# Editing a nanobody against a DUF2384 domain-containing protein

The target is a DUF2384 domain-containing protein from Hyphomicrobiales.

Target sequence: MTPDQIAALNRAISKLFNRWQVDDELGSRILALDAERYRTWRLGELNCPDDDLRLRLSLLLGIHVQLCTFFSKPERGYAWMAKPNDVFGESPLSMLSSGDLNVLVRLQAYLAAETQAPF

Starting nanobody, numbered sequentially like the target: QVQLQESGGGLVQAGGSLKLSCTASGLTISIYRMGWFRQIARKKREFVASISPGVGRTNYLDSVKGRFIISRDDAKNTLYLQMNSLKPEDTAVYYCAARPVLGIVTDDDPDVYWGQGTQVTVSS

The predicted pose of the binder on its target:
Amino acid sequence: MTPDQIAALNRAISKLFNRWQVDDELGSRILALDAERYRTWRLGELNCPDDDLRLRLSLLLGIHVQLCTFFSKPERGYAWMAKPNDVFGESPLSMLSSGDLNVLVRLQAYLAAETQAPF
Amino acid sequence: QVQLQESGGGLVQAGGSLKLSCTASGLTISIYRMGWFRQIARKKREFVASISPGVGRTNYLDSVKGRFIISRDDAKNTLYLQMNSLKPEDTAVYYCAARPVLGIVTDDDPDVYWGQGTQVTVSS
Repeated sequence: MTPDQIAALNRAISKLFNRWQVDDELGSRILALDAERYRTWRLGELNCPDDDLRLRLSLLLGIHVQLCTFFSKPERGYAWMAKPNDVFGESPLSMLSSGDLNVLVRLQAYLAAETQAPF
Repeated sequence: QVQLQESGGGLVQAGGSLKLSCTASGLTISIYRMGWFRQIARKKREFVASISPGVGRTNYLDSVKGRFIISRDDAKNTLYLQMNSLKPEDTAVYYCAARPVLGIVTDDDPDVYWGQGTQVTVSS
């Protein structure tokens, strides 16, 4: 990943957090950043994310892209992230509040499996 | 409340074509995985074709690939199955189906909504 690609990924996820109405407390948990590093990231000033953060950002983008294959209007994907559902017993955003990387992986895998289902 | 109503079935000669329609009420087809199934006498209901919500990725039973085309018109809330090069083996009752995806359901949604079926008979 080039520095320009990293910067674009940061901006994309920062914008996505606005669309998902993710506040600073939730956002810092999702990215596993303390409050100071999260604020720096939000300002576009965290220039060298480590491997864990890059993976989290990539998984979040993948989740958004996958939702766009299900919904022609992206707003429906934003709403899906916030709405409790029977698959998880809670909303996807509530799941992600644990900060557990494996939850991000499982959510992305769930969406991939739904895409590949023949019916 | 939710109703899937099939139409367009009938009797057709082998090699002929039919276009089935399924009009939905009580649900918006654009956010469901929609499909066609068929049931041949004394056999289990068989998957024929499906179209996903959003970008509309399609899947087909191998024996109908290239002959059948699933499509939808979201503005008319209607699912279609264009059936070309029909064979006597395609004779069946054809059912429209809708599956909720991603846990996007009302409180009382079943696993799958089914239509009442339309008969397609292909004569030799």

Every structure and binding outcome here is computed rather than measured.

1. We begin with V105->R in CDR3, with the starting nanobody as our reference. The valine makes no steady contact with the target. With this edit, predicted affinity increases greatly. The arginine only grazes target D86, so the contacts explain little, though attraction between opposite charges may help. This mutant becomes the reference.

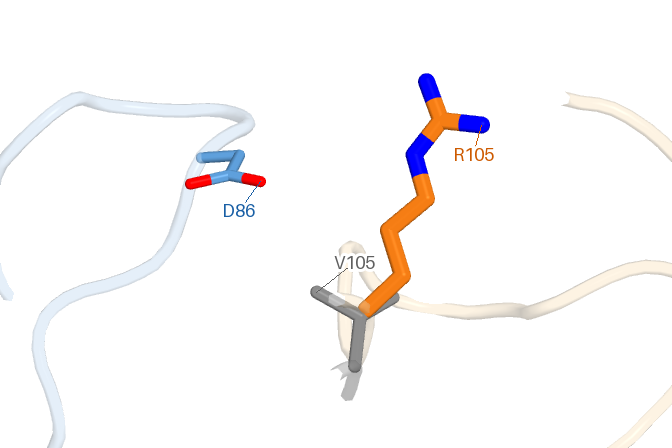
V105->R beside target D86, with the old side chain gray, the new one orange and target residues blue. Each close-up shows one of several predicted models, with close polar atoms joined by dashes; a bond that most other predictions lack is treated as absent in the text.

2. G35->T changes a CDR1 glycine that lightly touches target F119. Next to the reference, this mutant is predicted to bind far worse. It has no reliable modelled placement, perhaps because a side chain here intrudes on the space around the target's ring. We keep glycine.

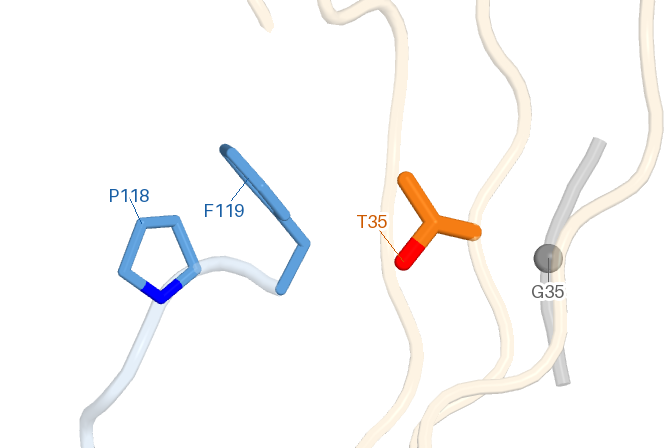
G35->T with target P118 and F119.

3. M34->I in CDR1 comes with A98->V in CDR3. Both original residues just brush target F119. The predicted effect is strongly unfavorable for binding. Both replacements still brush that residue, so the contacts offer no explanation. Branched side chains might disturb the nanobody's own core. Neither edit is kept.

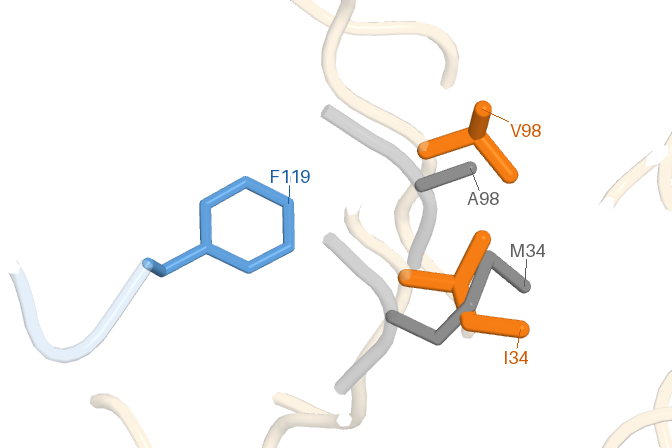
M34->I and A98->V with target F119.

4. S52->L and R57->I both lie in CDR2. The serine has no steady contact, while the arginine rests against target T115 and hydrogen-bonds to its backbone. For this mutant, predicted binding improves. Binder L52 nestles against target F70 and T115, while the isoleucine only skims T115. Binder R33 gains a salt bridge to target E114 and a hydrogen bond to the backbone of A117. Binder V101 reaches target F71, though binder S50 leaves target F119. Leucine plausibly fills a hydrophobic gap, but we cannot separate the edits. Both go forward.

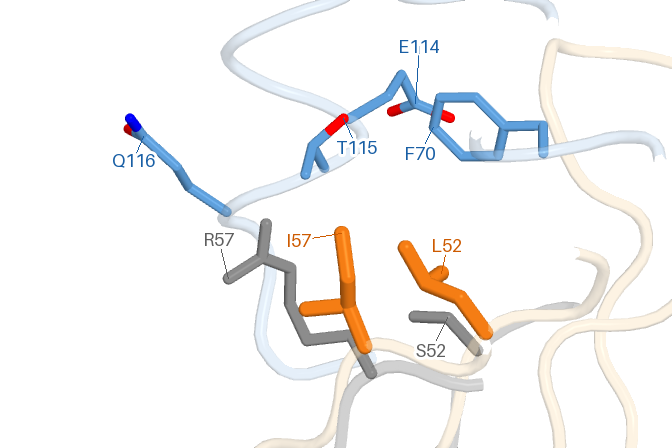
S52->L and R57->I with target F70, E114, T115 and Q116.

5. I31->V in CDR1 is paired with R99->D in CDR3. The isoleucine leans on target R76, the arginine on target F119. This binder is a far weaker predicted hit than the reference, and no dependable complex emerges. An acidic group near the target's terminal phenylalanine may be costly, although shortening the isoleucine could also matter. The reference stands.

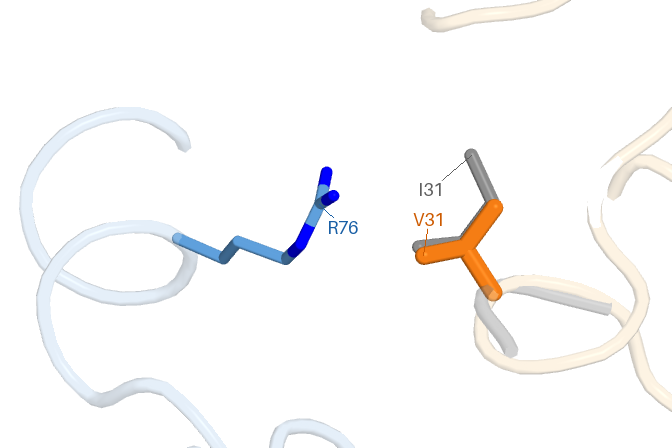
I31->V near target R76, with the mutant laid onto the reference's pose.

6. A97->D and L102->I are both in CDR3. The alanine touches target F119. The leucine sits among target F70, F71, W80, Y110, L111 and E114, with its backbone hydrogen-bonded to W80 and E114. Given these edits, predicted binding drops sharply. The mutant cannot be placed with confidence. Burying a charge beside an aromatic ring could be responsible, as could reshaping a closely fitted leucine. We discard both.

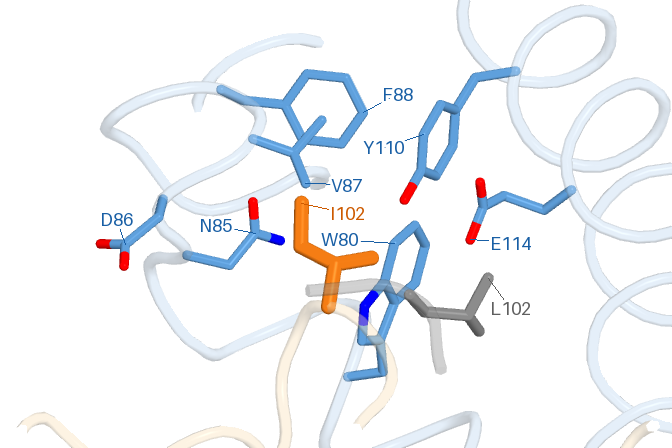
L102->I, overlaid on the reference's pose, among target residues including W80, Y110 and E114.

7. G35->Y returns us to the CDR1 glycine that grazes target F119. With this edit, predicted affinity decreases relative to the reference. The tyrosine and binder W114 now press on target F119, but binder R33 and F47 lose their packing against it, and R33 loses its salt bridge to target E114. The added ring seems to displace better interactions than it supplies. Glycine stays.

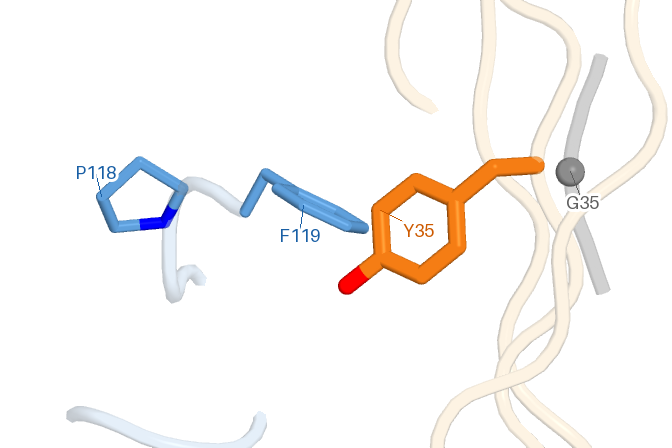
G35->Y with target P118 and F119.

8. L52->W enlarges the CDR2 leucine lying against target F70 and T115. Next to the reference, this mutant is expected to bind far worse. Tryptophan keeps target F70, trades T115 for E114 and hydrogen-bonds to the E114 backbone, while binder R33 loses its own bond there. The ring may be too bulky to share this space. We retain leucine.

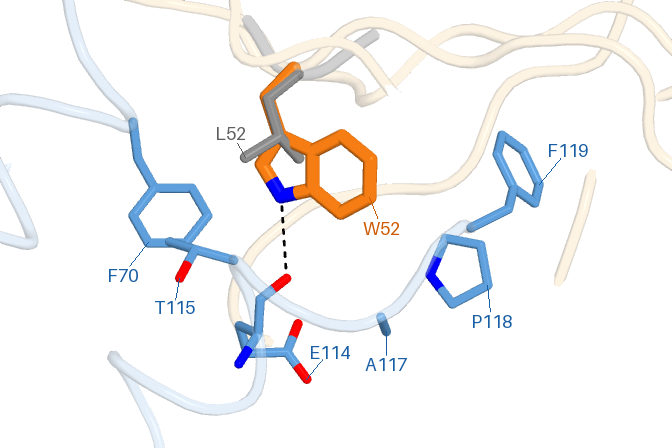
L52->W among target residues including F70, E114 and T115.

9. G35->W in CDR1 comes with I57->L in CDR2. The old residues lightly touch target F119 and T115, respectively. The computed effect is unfavorable for binding. Tryptophan meets target P118 and F119 and bonds to the P118 backbone, while leucine still only skims T115. Binder S50 loses its bond to target P118, and binder R33 and F47 lose their packing on target F119. The resemblance to the tyrosine mutant suggests crowding, though the leucine may contribute. Neither edit is kept.

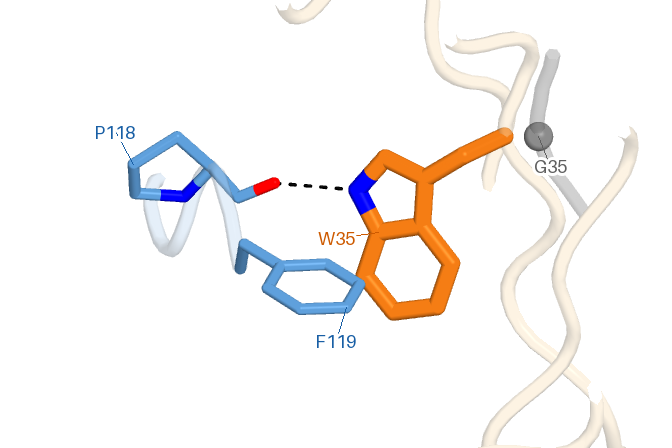
G35->W with target P118 and F119.

10. R99->L and V101->W alter CDR3, where the arginine lies against target F119 and the valine against target F70 and F71. For this mutant, predicted binding deteriorates severely. With no trustworthy bound structure, we can only infer that tryptophan is too large, or that leucine cannot replace arginine's reach and charge. The reference is unchanged.

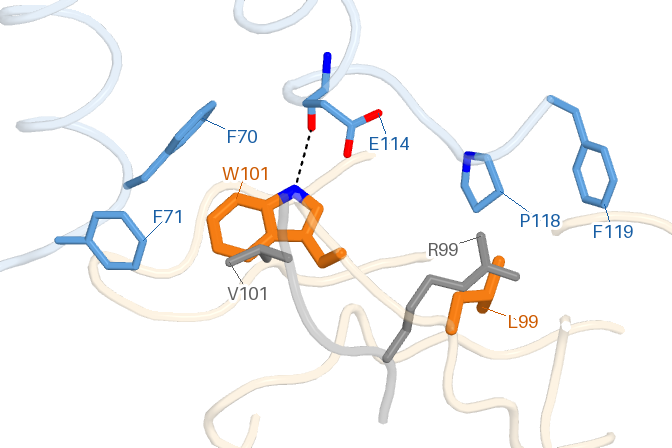
V101->W and R99->L with target residues including F70, F71 and F119.

11. V55->K in CDR2 accompanies V101->I in CDR3. Binder V55 rests on target T69, with a hydrogen bond between their backbones, and binder V101 touches target F70 and F71. This binder is a stronger predicted hit than the reference. The contacts stay the same, leaving the cause open. Isoleucine may cover the aromatic patch more fully, or lysine may better suit an exposed edge. Both edits go forward.

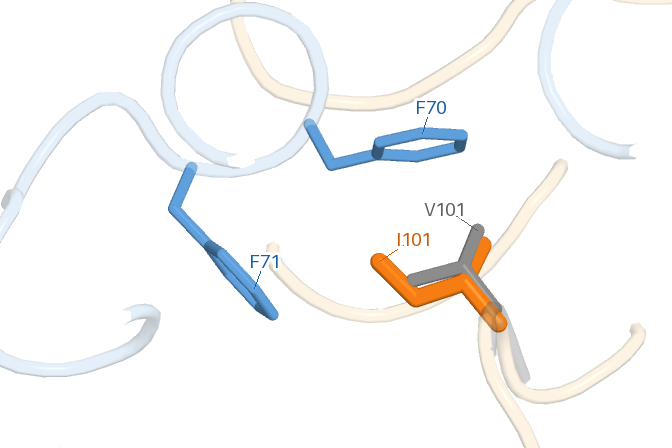
V101->I with target F70 and F71.

12. P110->E replaces a CDR3 proline that has no steady target contact. Given this edit, predicted binding rises. Glutamate has no steady contact either, but binder G103 gains a backbone-to-backbone hydrogen bond with target D86, and binder R105 settles against target P84 and N85. Binder R99 loses a bond to the backbone of target F119. Replacing proline may let the loop seat itself differently. This mutant becomes the reference.

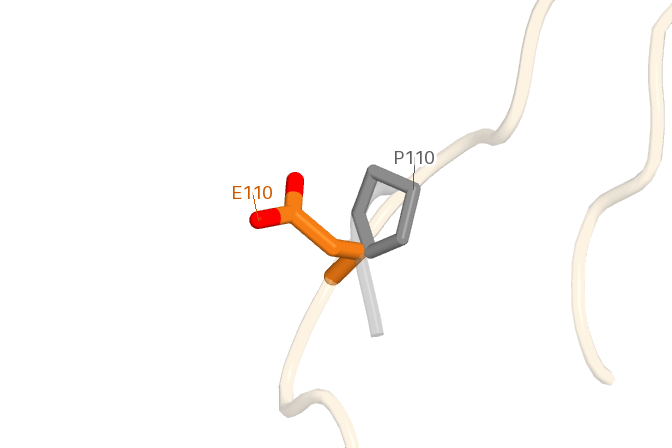
P110->E, with no target residue close enough to be drawn.

13. A97->N and I104->W both sit in CDR3. The alanine contacts target F119, and the isoleucine target F71 and W80. With these edits, predicted affinity decreases greatly. Asparagine makes no steady contact, while tryptophan keeps the old partners and adds target A79. Binder I31 picks up target R76, but the contacts just gained by binder G103 and R105 disappear. A polar group may be unwelcome beside target F119, or the larger ring may shift the loop. We keep neither.

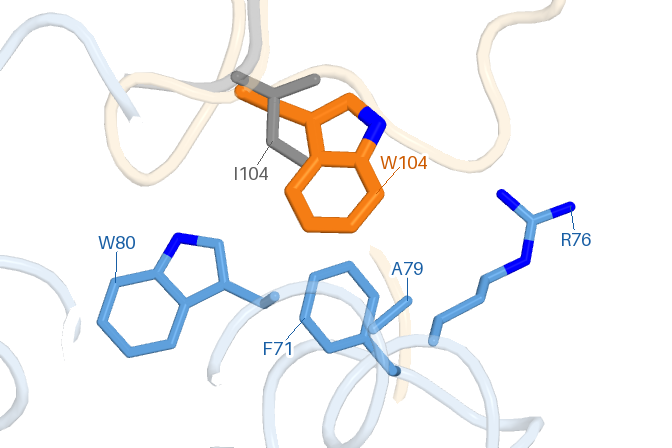
I104->W with target F71, R76, A79 and W80.

14. I57->Y changes the CDR2 isoleucine that skims target T69 and T115. Next to the reference, this mutant is predicted to bind about equally well. Tyrosine sits more firmly against both residues, which suggests that extra packing here is worth little. Isoleucine stays.

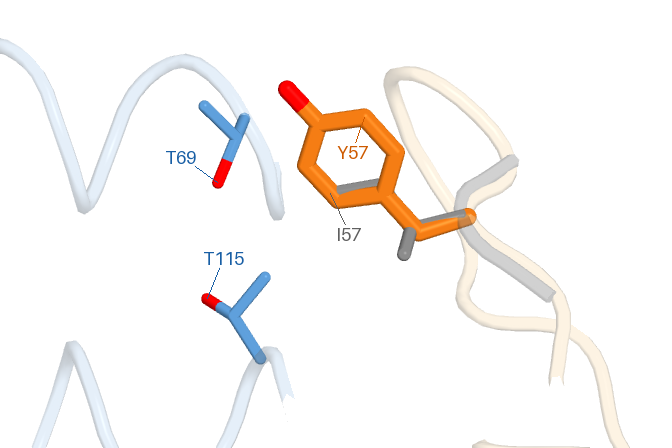
I57->Y with target T69 and T115.

15. P53->T in CDR2 comes with R99->Y in CDR3. The proline brushes target T69 and F70, and the arginine rests on target F119. This binder is a far weaker predicted hit than the reference. Threonine contacts target F70 and bonds to its backbone, tyrosine keeps target F119, and binder I31 gains target R76. However, binder F47 loses target P118, and binder V112 loses target F119. The pocket around the target's tail may be distorted, or CDR2 may miss proline's rigidity. Both edits are dropped.

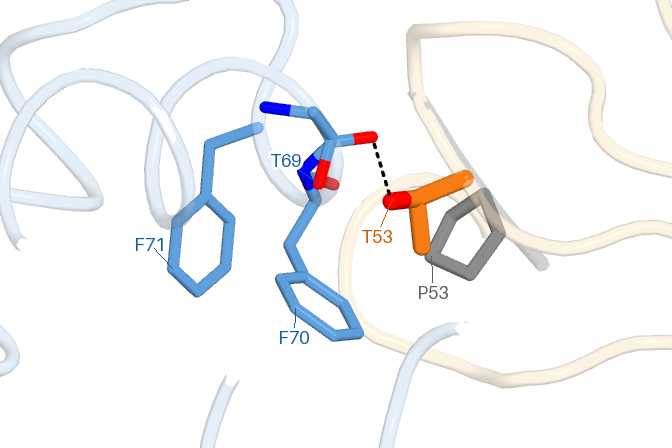
P53->T with target T69, F70 and F71.

The best design is mutant 12, carrying S52->L, V55->K, R57->I, V101->I, V105->R and P110->E. It is predicted to bind far better than the starting nanobody, with a confidently modelled interface.

Final sequence: QVQLQESGGGLVQAGGSLKLSCTASGLTISIYRMGWFRQIARKKREFVASILPGKGITNYLDSVKGRFIISRDDAKNTLYLQMNSLKPEDTAVYYCAARPILGIRTDDDEDVYWGQGTQVTVSS

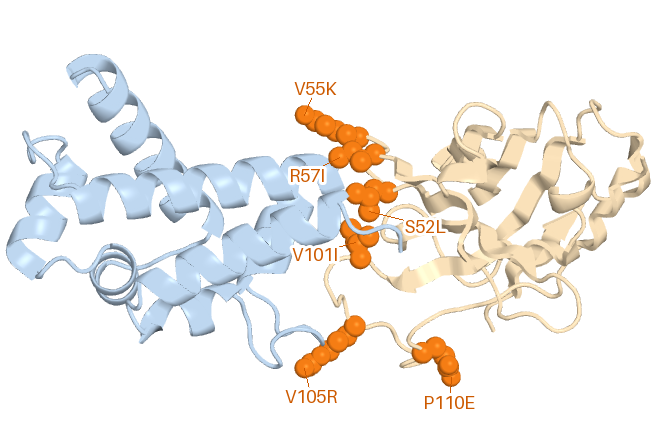
The whole final complex, with the target pale blue, the binder pale orange and side chains that differ from the start as orange spheres.

So what does this target want? The predictions favor a pocket for its terminal F119, lined by binder R33, F37, F47, A97, R99 and V112: aromatic rings, small nonpolar groups and long arginines. Polar side chains at binder R33, S50 and N59 hold the nearby target backbone, and R33 also pairs with target E114.

For the target's aromatic patch of F70, F71 and W80, the predictions favor medium-sized aliphatic side chains: binder L52, I101, L102 and I104. Around it, they favor positive binder R105 beside target D86, a backbone bond from binder position 55 to target T69, and glutamate over proline at binder position 110.

On the binder, the predictions argue against replacing G35 or putting tryptophan at 52. Polar residues at 97, replacements for R99 and tryptophan at 101 or 104 also look risky, though each appears only in paired edits. Above all, avoid bulk that wins new contacts at the expense of the existing fit around the target's tail.